Substitutions in a Nanobody Designed Against Acylphosphatase

The target was a bacterial acylphosphatase: MIMASICTMAWVYGSVQGVGFRYSTQREALQLGVTGYARNLDDGGVEVLVCGEAEQVEKLIAWLKAGGPRSARVDRVLTEPHQPTRSWDKFAILY

The starting nanobody, numbered sequentially like the target, was: QVQLQESGGGLVQPGGSLRLSCAASGFTSDNYFSSWVRQAPGEGREWVSSINWDGSKKYYADSVKGRFTIARDNVKNTLYLLMDSLKSDDTAVYYCARFDELTGLLSWGQGTQVTVSS

The predicted pose of the binder on its target:
Amino acid sequence: MIMASICTMAWVYGSVQGVGFRYSTQREALQLGVTGYARNLDDGGVEVLVCGEAEQVEKLIAWLKAGGPRSARVDRVLTEPHQPTRSWDKFAILY
Amino acid sequence: QVQLQESGGGLVQPGGSLRLSCAASGFTSDNYFSSWVRQAPGEGREWVSSINWDGSKKYYADSVKGRFTIARDNVKNTLYLLMDSLKSDDTAVYYCARFDELTGLLSWGQGTQVTVSS
């Protein structure tokens, strides 16, 4: 029996670009065993895709909602369920 | 805008217990997600625990699972962290954070010091 993976997309706003946020998120994702990506957006936010076992995805999202890394100032997080068009076997930093 | 104030920190021996509180004041919705985050000297921030708006889901970092309990009292507008079996590694400033699920906005408290030493 295989538990289905889920994905959640998060859009994170604040002082989150140029402060190591994507790399810190990648490190947290590796510790939790989730996959996806973090990508800077033109509006100043960071798009974070989180995929994996539901409990582990929820923990990564809880971490974002709790402010993420100290190096960033997270002011707002928006989330929604996501259906990816590809599989993610690691957590990537995208440009 | 919500204002958050932690209390209940202090010096405790290993194996001891503490109860942290986070009182909220000011305007807030009822639909919020609350967290405890800690920072030891010279370390990055470490997420400890979170609880959703109605308390039906609680999340714990592996390092505290089974020892710490998060709870909320919506009537008193207060978040708690019950810490048992404290270890020296639990020494840190503990912050509460409130995430407004409707607006997506995050608010922080000022922190309370917990020191575990023999």
């Amino acid at each position: 029996m295989i538990m289905a993976s889920i994905c959640t997309m998060a859009w994170v706003y604040g002082s989150v670009q140029g402060v190591g946020f994507r790399y810190s998120t990648q490190r947290e994702a590796l510790q939790l065993g989730v996959t996806g990506y973090a990508r800077n957006l033109d509006d100043g936010g960071v798009e974070v895709l989180v995929c994996g076992e539901a409990e582990q995805v929820e923990k990564l999202i809880a971490w974002l909602k709790a402010g993420g890394p100290r190096s960033a100032r997270v002011d707002r997080v928006l989330t929604e369920p996501h259906q990816p068009t590809r599989s993610w076997d690691k957590f990537a930093i995208l440009y | 805008q919500v204002q958050l104030q932690e209390s209940g920190g202090g010096l405790v021996q290993p194996g001891g217990s503490l109860r942290l509180s986070c009182a909220a004041s000011g305007f807030t919705s009822d639909n919020y997600f609350s967290s405890w985050v800690r920072q030891a000297p010279g370390e990055g921030r470490e997420w400890v625990s979170s609880i959703n708006w109605d308390g039906s889901k609680k999340y714990y970092a592996d390092s505290v699972k089974g020892r710490f309990t998060i709870a909320r009292d919506n009537v008193k507008n207060t978040l708690y962290l019950l810490m048992d079996s404290l270890k020296s590694d639990d020494t840190a400033v503990y912050y509460c954070a409130r995430f407004d699920e409707l607006t997506g906005l995050l608010s922080w408290g000022q922190g309370t010091q917990v020191t575990v030493s023999s």

All structures and changes in binding were computed predictions, not laboratory measurements.

Changing nanobody serine 50 to proline was likely a setback. Ser50, in CDR2, had only grazed target Ala62, and the candidate could not be placed reliably on the target. Proline may have distorted the local backbone. The starting design remained the template.

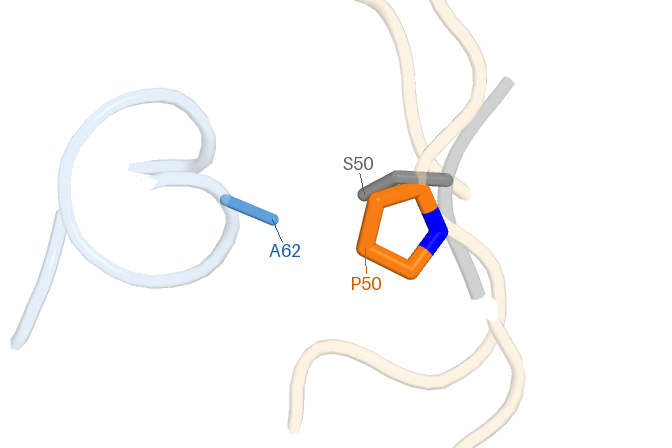
Serine 50 to proline, overlaid on the template's pose near target Ala62, with the old side chain gray, the new one orange and the target blue. Throughout, dashed lines are the polar contacts of just the one model drawn; the discussion ignores those that don't recur across predictions.

Predicted binding after changing phenylalanine 99 to tyrosine was stronger. Both rings lay against target Lys65 and Val77, but the added hydroxyl also hydrogen-bonded to the Val77 backbone, plausibly anchoring CDR3. Nanobody Trp47 and Leu106 gained packing too. This candidate became the template.

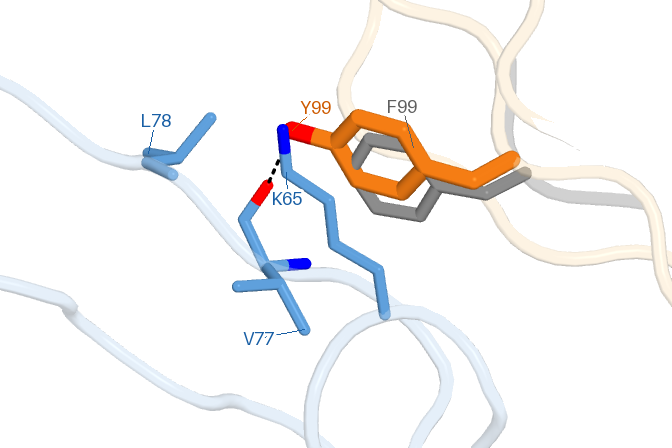
Phenylalanine 99 to tyrosine, with target Lys65, Val77 and Leu78.

There was reason to expect that changing leucine 106 to threonine weakened binding. In CDR3, Leu106 had touched target Lys65, Ala66, Val74 and Arg76 while pairing its backbone with Asp75. Threonine offered only a hydrogen bond to the target Lys65 backbone, apparently poor compensation.

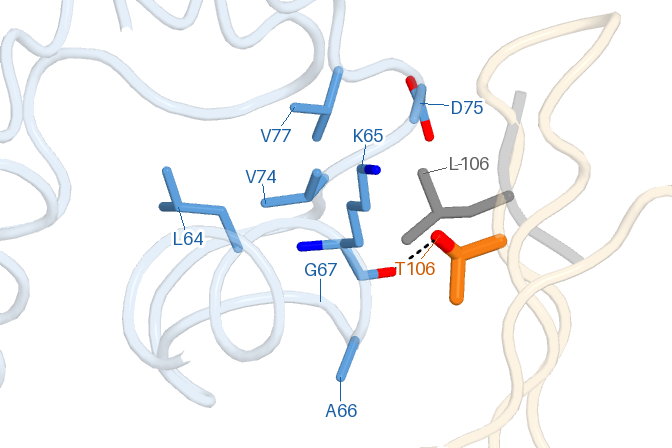
Leucine 106 to threonine, with target Lys65, Ala66, Val74 and Asp75.

The tyrosine 99 to leucine variant was predicted to bind far worse, and had no dependable binding geometry. Leucine lacks both the ring that met target Lys65 and Val77 and the hydroxyl that reached the Val77 backbone, probably a costly combination of losses.

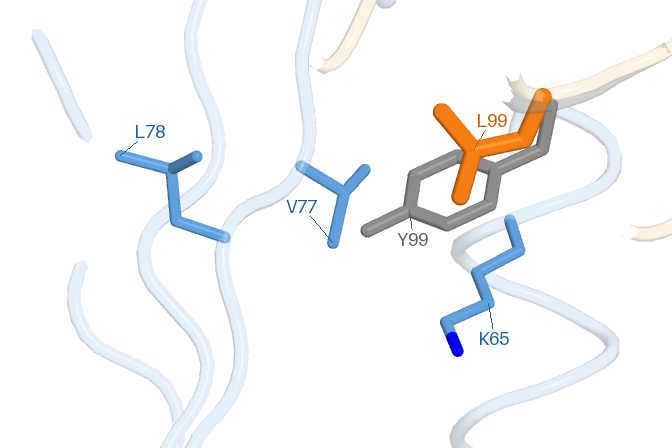
Tyrosine 99 to leucine, overlaid on the template's pose near target Lys65 and Val77.

Changing serine 35 to aspartate was likely a major setback. Ser35, in CDR1, had rested against Ala66 of the target helix. No reliable complex emerged, perhaps because a carboxylate buried beside a methyl group loses water without gaining a partner.

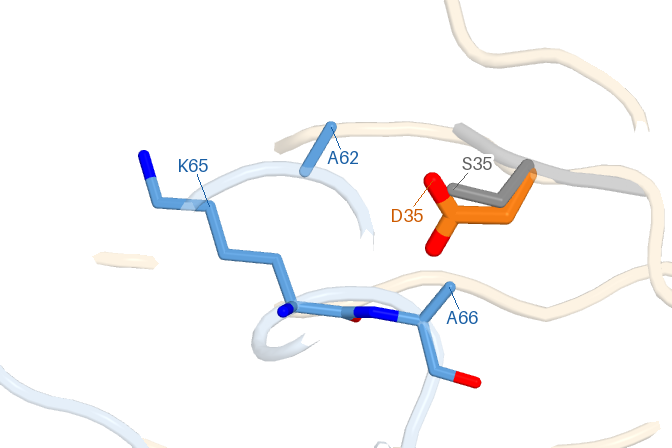
Serine 35 to aspartate, overlaid on the template's pose near target Ala66.

Computed binding after changing leucine 106 to valine was weaker. Valine preserved the backbone bond to target Asp75 and contact with Lys65 and Val74, but no longer reached Ala66 or Arg76. Hydrophobic character without leucine's length seemed insufficient.

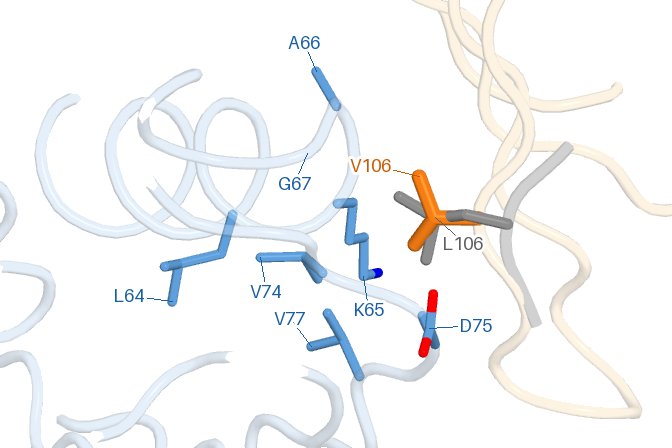
Leucine 106 to valine, with target Lys65, Ala66, Val74 and Asp75.

Changing serine 50 to leucine could be expected to weaken binding. Leucine made fuller contact with target Ala62, and nanobody Trp47 and Tyr59 gained packing. However, nanobody Phe33 lost target Ala62, Gln39 lost target Arg70, and Arg45 lost its hydrogen bond to target Gly67. The extra bulk apparently shifted the interface.

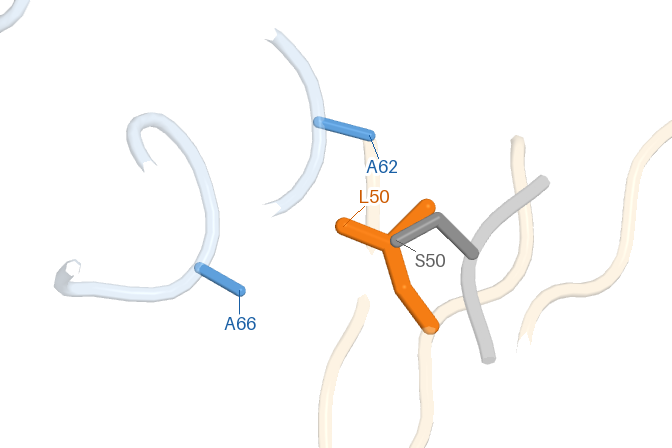
Serine 50 to leucine, with target Ala62 and Ala66.

The threonine 103 to asparagine variant bound far worse in the prediction, with its placement left uncertain. Thr103 had bonded to target Arg76 through its own backbone, which asparagine could also supply. Threonine's branched side chain may therefore have mattered by shaping CDR3.

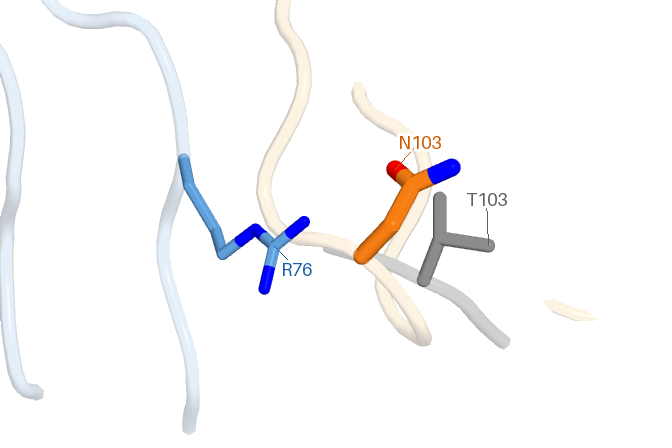
Threonine 103 to asparagine, overlaid on the template's pose near target Arg76.

Changing lysine 57 to arginine together with leucine 106 to asparagine was likely a large setback, and gave no trustworthy complex. Arginine could in principle have kept Lys57's salt bridge with target Glu58, whereas asparagine put a polar amide where leucine had met target Ala66 and Val74. The latter seemed more suspect, but neither substitution was tested alone.

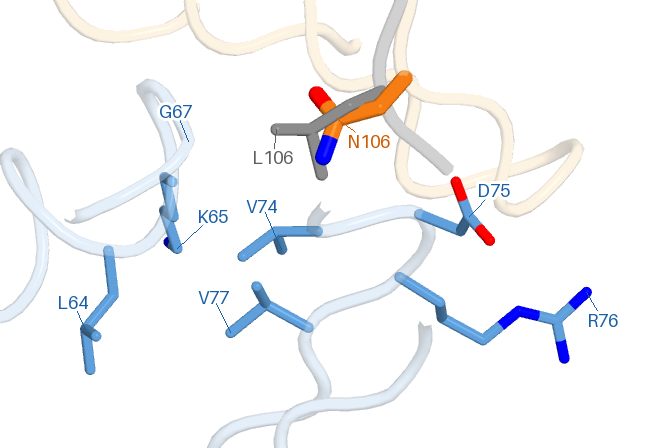
Leucine 106 to asparagine, overlaid on the template's pose near target Lys65, Val74 and Asp75.

Modelled binding after changing tyrosine 99 to threonine was stronger. Threonine gave up target Val77 but stayed against Lys65 and hydrogen-bonded to its backbone. Nanobody Leu106 meanwhile traded packing with target Lys65 and Arg76 for Asp75. Since tyrosine and threonine both outdid phenylalanine and leucine, a hydroxyl reaching the target backbone seemed more valuable than size. This candidate became the template.

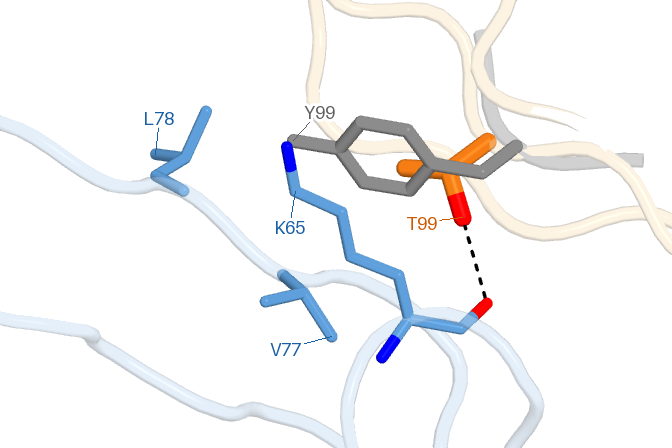
Tyrosine 99 to threonine, with target Lys65, Val77 and Leu78.

There was reason to expect that changing serine 35 to tryptophan made binding much weaker. The candidate found no convincing fit. Where little serine already touched target Ala66, an indole ring probably had no room.

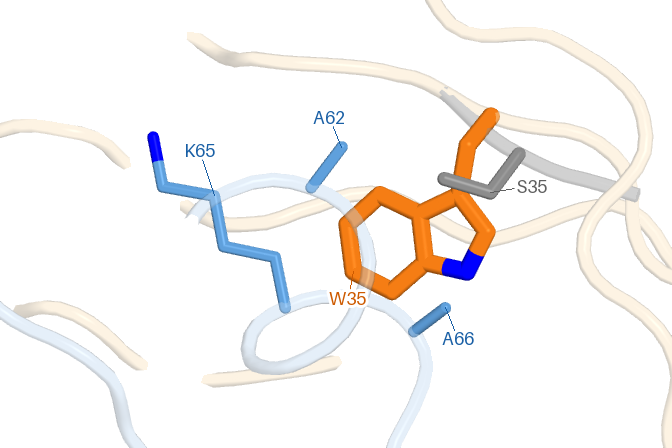
Serine 35 to tryptophan, with target Ala62, Lys65 and Ala66.

The variant combining serine 34 to aspartate with leucine 105 to tyrosine was predicted to bind better. Leu105 had only brushed target Asp75 and Arg76, whereas tyrosine lay against Arg76, and aromatic rings generally suit arginine. Position 34 had no persistent target contact before or after. Elsewhere, nanobody Trp47 gained contact with target Lys59, and the nanobody's own Lys65 formed a salt bridge with target Glu55. Tyr105 offered the more visible explanation, but the two effects were not separated. Both substitutions entered the template.

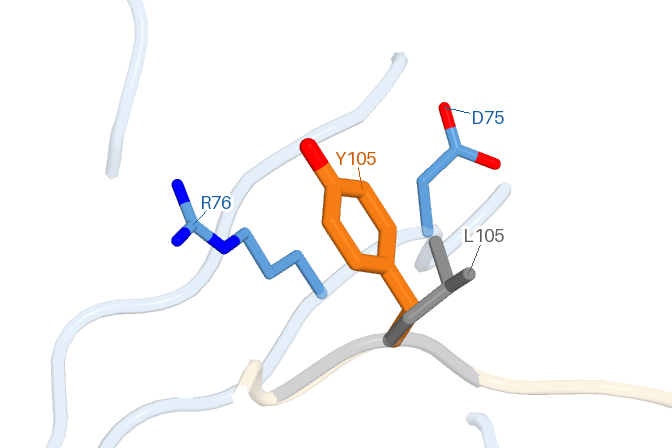
Leucine 105 to tyrosine, with target Asp75 and Arg76.

Changing threonine 103 to methionine was likely a severe setback. The backbone hydrogen bond to target Arg76 gave way to a glancing contact. The newly gained interactions with target Lys59 and Glu55 disappeared, as did nanobody Trp108's contact with target Gly67, suggesting a disturbance that spread beyond CDR3.

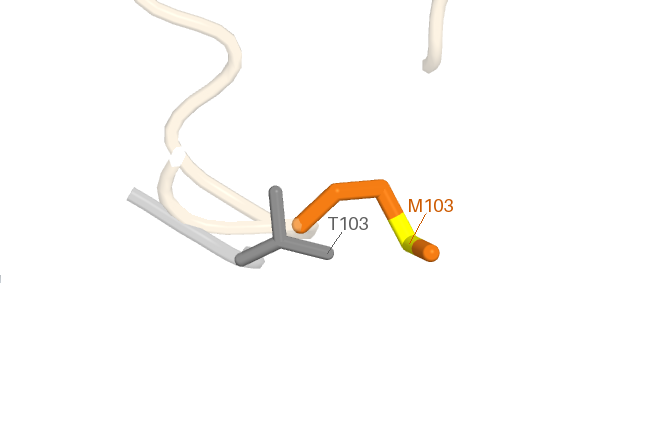
Threonine 103 to methionine, with no target residue near enough to draw.

Predicted binding after changing tyrosine 59 to arginine was far weaker. This CDR2 residue still lay against target Glu58, exchanging a hydrogen bond for a salt bridge. However, nanobody Gln39 and Arg45 lost target Arg70, with Arg45 gaining a bond to the target Ala72 backbone, and nanobody Trp47 moved from target Trp63 to Ala66. The charge pair apparently did not repay this rearrangement.

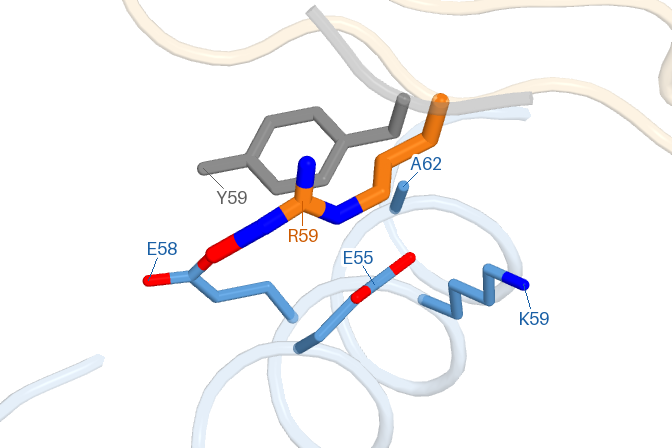
Tyrosine 59 to arginine, with target Glu55, Glu58, Lys59 and Ala62.

Changing threonine 103 to lysine could be expected to weaken binding greatly. No well-defined complex was obtained. Repulsion from target Arg76, threonine's former partner, may have contributed, but neutral asparagine and methionine had also fared badly, so loss of threonine's shape was the more general explanation.

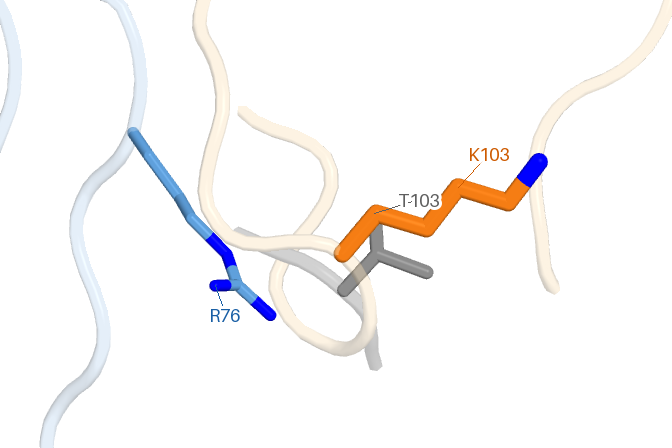
Threonine 103 to lysine, overlaid on the template's pose near target Arg76.

The glycine 104 to alanine variant was computed to bind worse. It retained the backbone pairing with target Val77 and added contact with Leu78, so the contacts did not explain the decline. The loop may have needed glycine's conformational freedom.

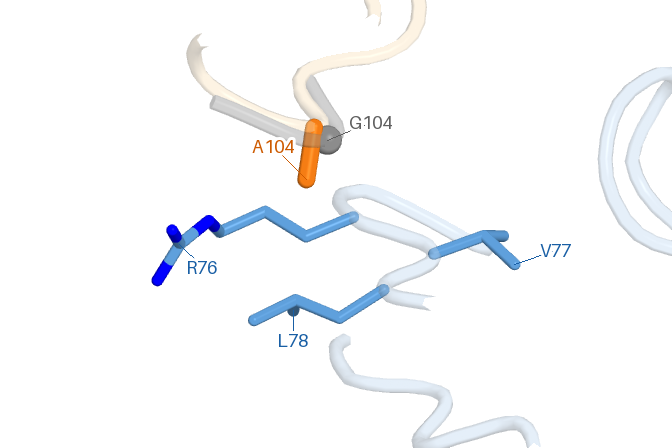
Glycine 104 to alanine, with target Arg76, Val77 and Leu78.

Changing phenylalanine 33 to tyrosine was likely a setback. Either ring in CDR1 covered target Ala62 and Lys65, but the hydroxyl found no hydrogen bond to the target. Other nanobody residues lost contacts with target Arg70 and Lys59 while gaining them with Ala66, Ala72 and Asp75, seemingly an unfavorable exchange.

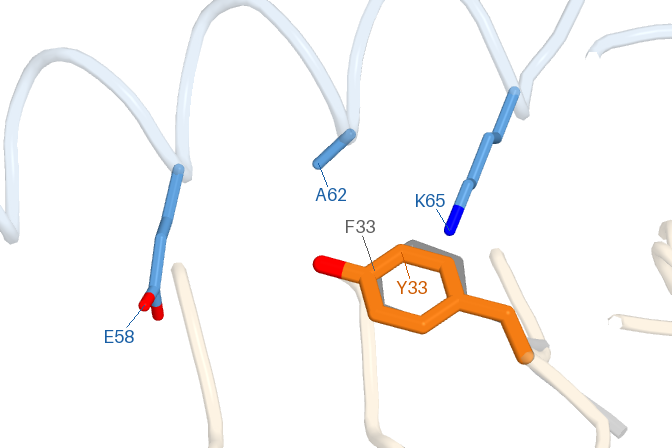
Phenylalanine 33 to tyrosine, with target Glu58, Ala62 and Lys65.

Modelled binding after changing serine 35 to valine was weaker. Valine still touched target Ala66, and some packing was gained elsewhere, but nanobody Gln39 and Arg45 lost target Arg70, and Lys57 lost its salt bridge with target Glu58. Even modest added bulk here appeared to displace the nanobody.

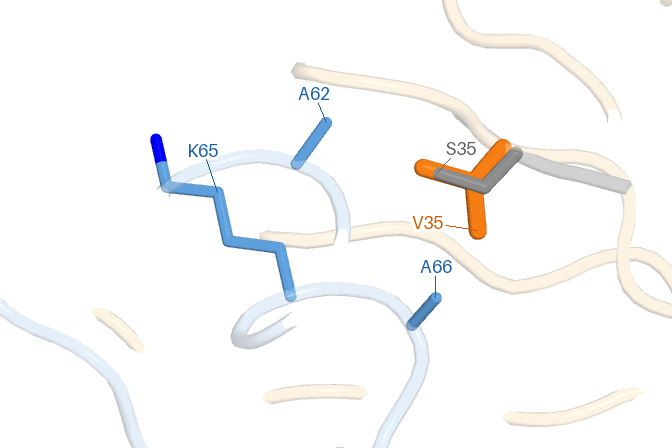
Serine 35 to valine, with target Ala62, Lys65 and Ala66.

The best design carried Asp34, Thr99 and Tyr105, and was predicted to bind far better than the start, although its interface was modelled with only moderate confidence. Its sequence was: QVQLQESGGGLVQPGGSLRLSCAASGFTSDNYFDSWVRQAPGEGREWVSSINWDGSKKYYADSVKGRFTIARDNVKNTLYLLMDSLKSDDTAVYYCARTDELTGYLSWGQGTQVTVSS

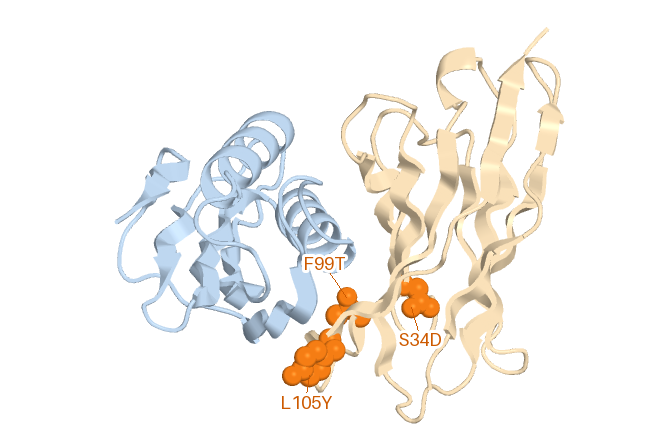
The final complex, with the target pale blue, the nanobody pale orange and side chains differing from the start as orange spheres.

Overall, the predictions favored a binder that held both the target's helix and its strand from Val74 to Leu78. Along the strand, nanobody Thr103, Gly104 and Leu106 supplied backbone hydrogen bonds, and each was preferred to every replacement tried. Leu106 also provided hydrophobic reach, while Tyr105, introduced alongside Asp34, set an aromatic side chain against target Arg76.

At the helix, the predictions favored a hydroxyl at nanobody position 99, best supplied by threonine bonding to the target Lys65 backbone. They also favored small serines at 35 and 50, amid aromatic packing from Phe33, Trp47, Tyr59 and Trp108. Nanobody Lys57, Asp62, Lys65 and Glu101 complemented the charges of target Glu58, Lys59, Glu55 and Lys65, respectively, and nanobody Gln39 and Arg45 held the target loop at Arg70.

The predictions argued against bulk or charge facing target Ala66, proline or leucine at nanobody position 50, a shorter or polar residue at 106, tyrosine at 33 and arginine at 59. A new local contact was generally not favored when it came at the expense of the surrounding interface.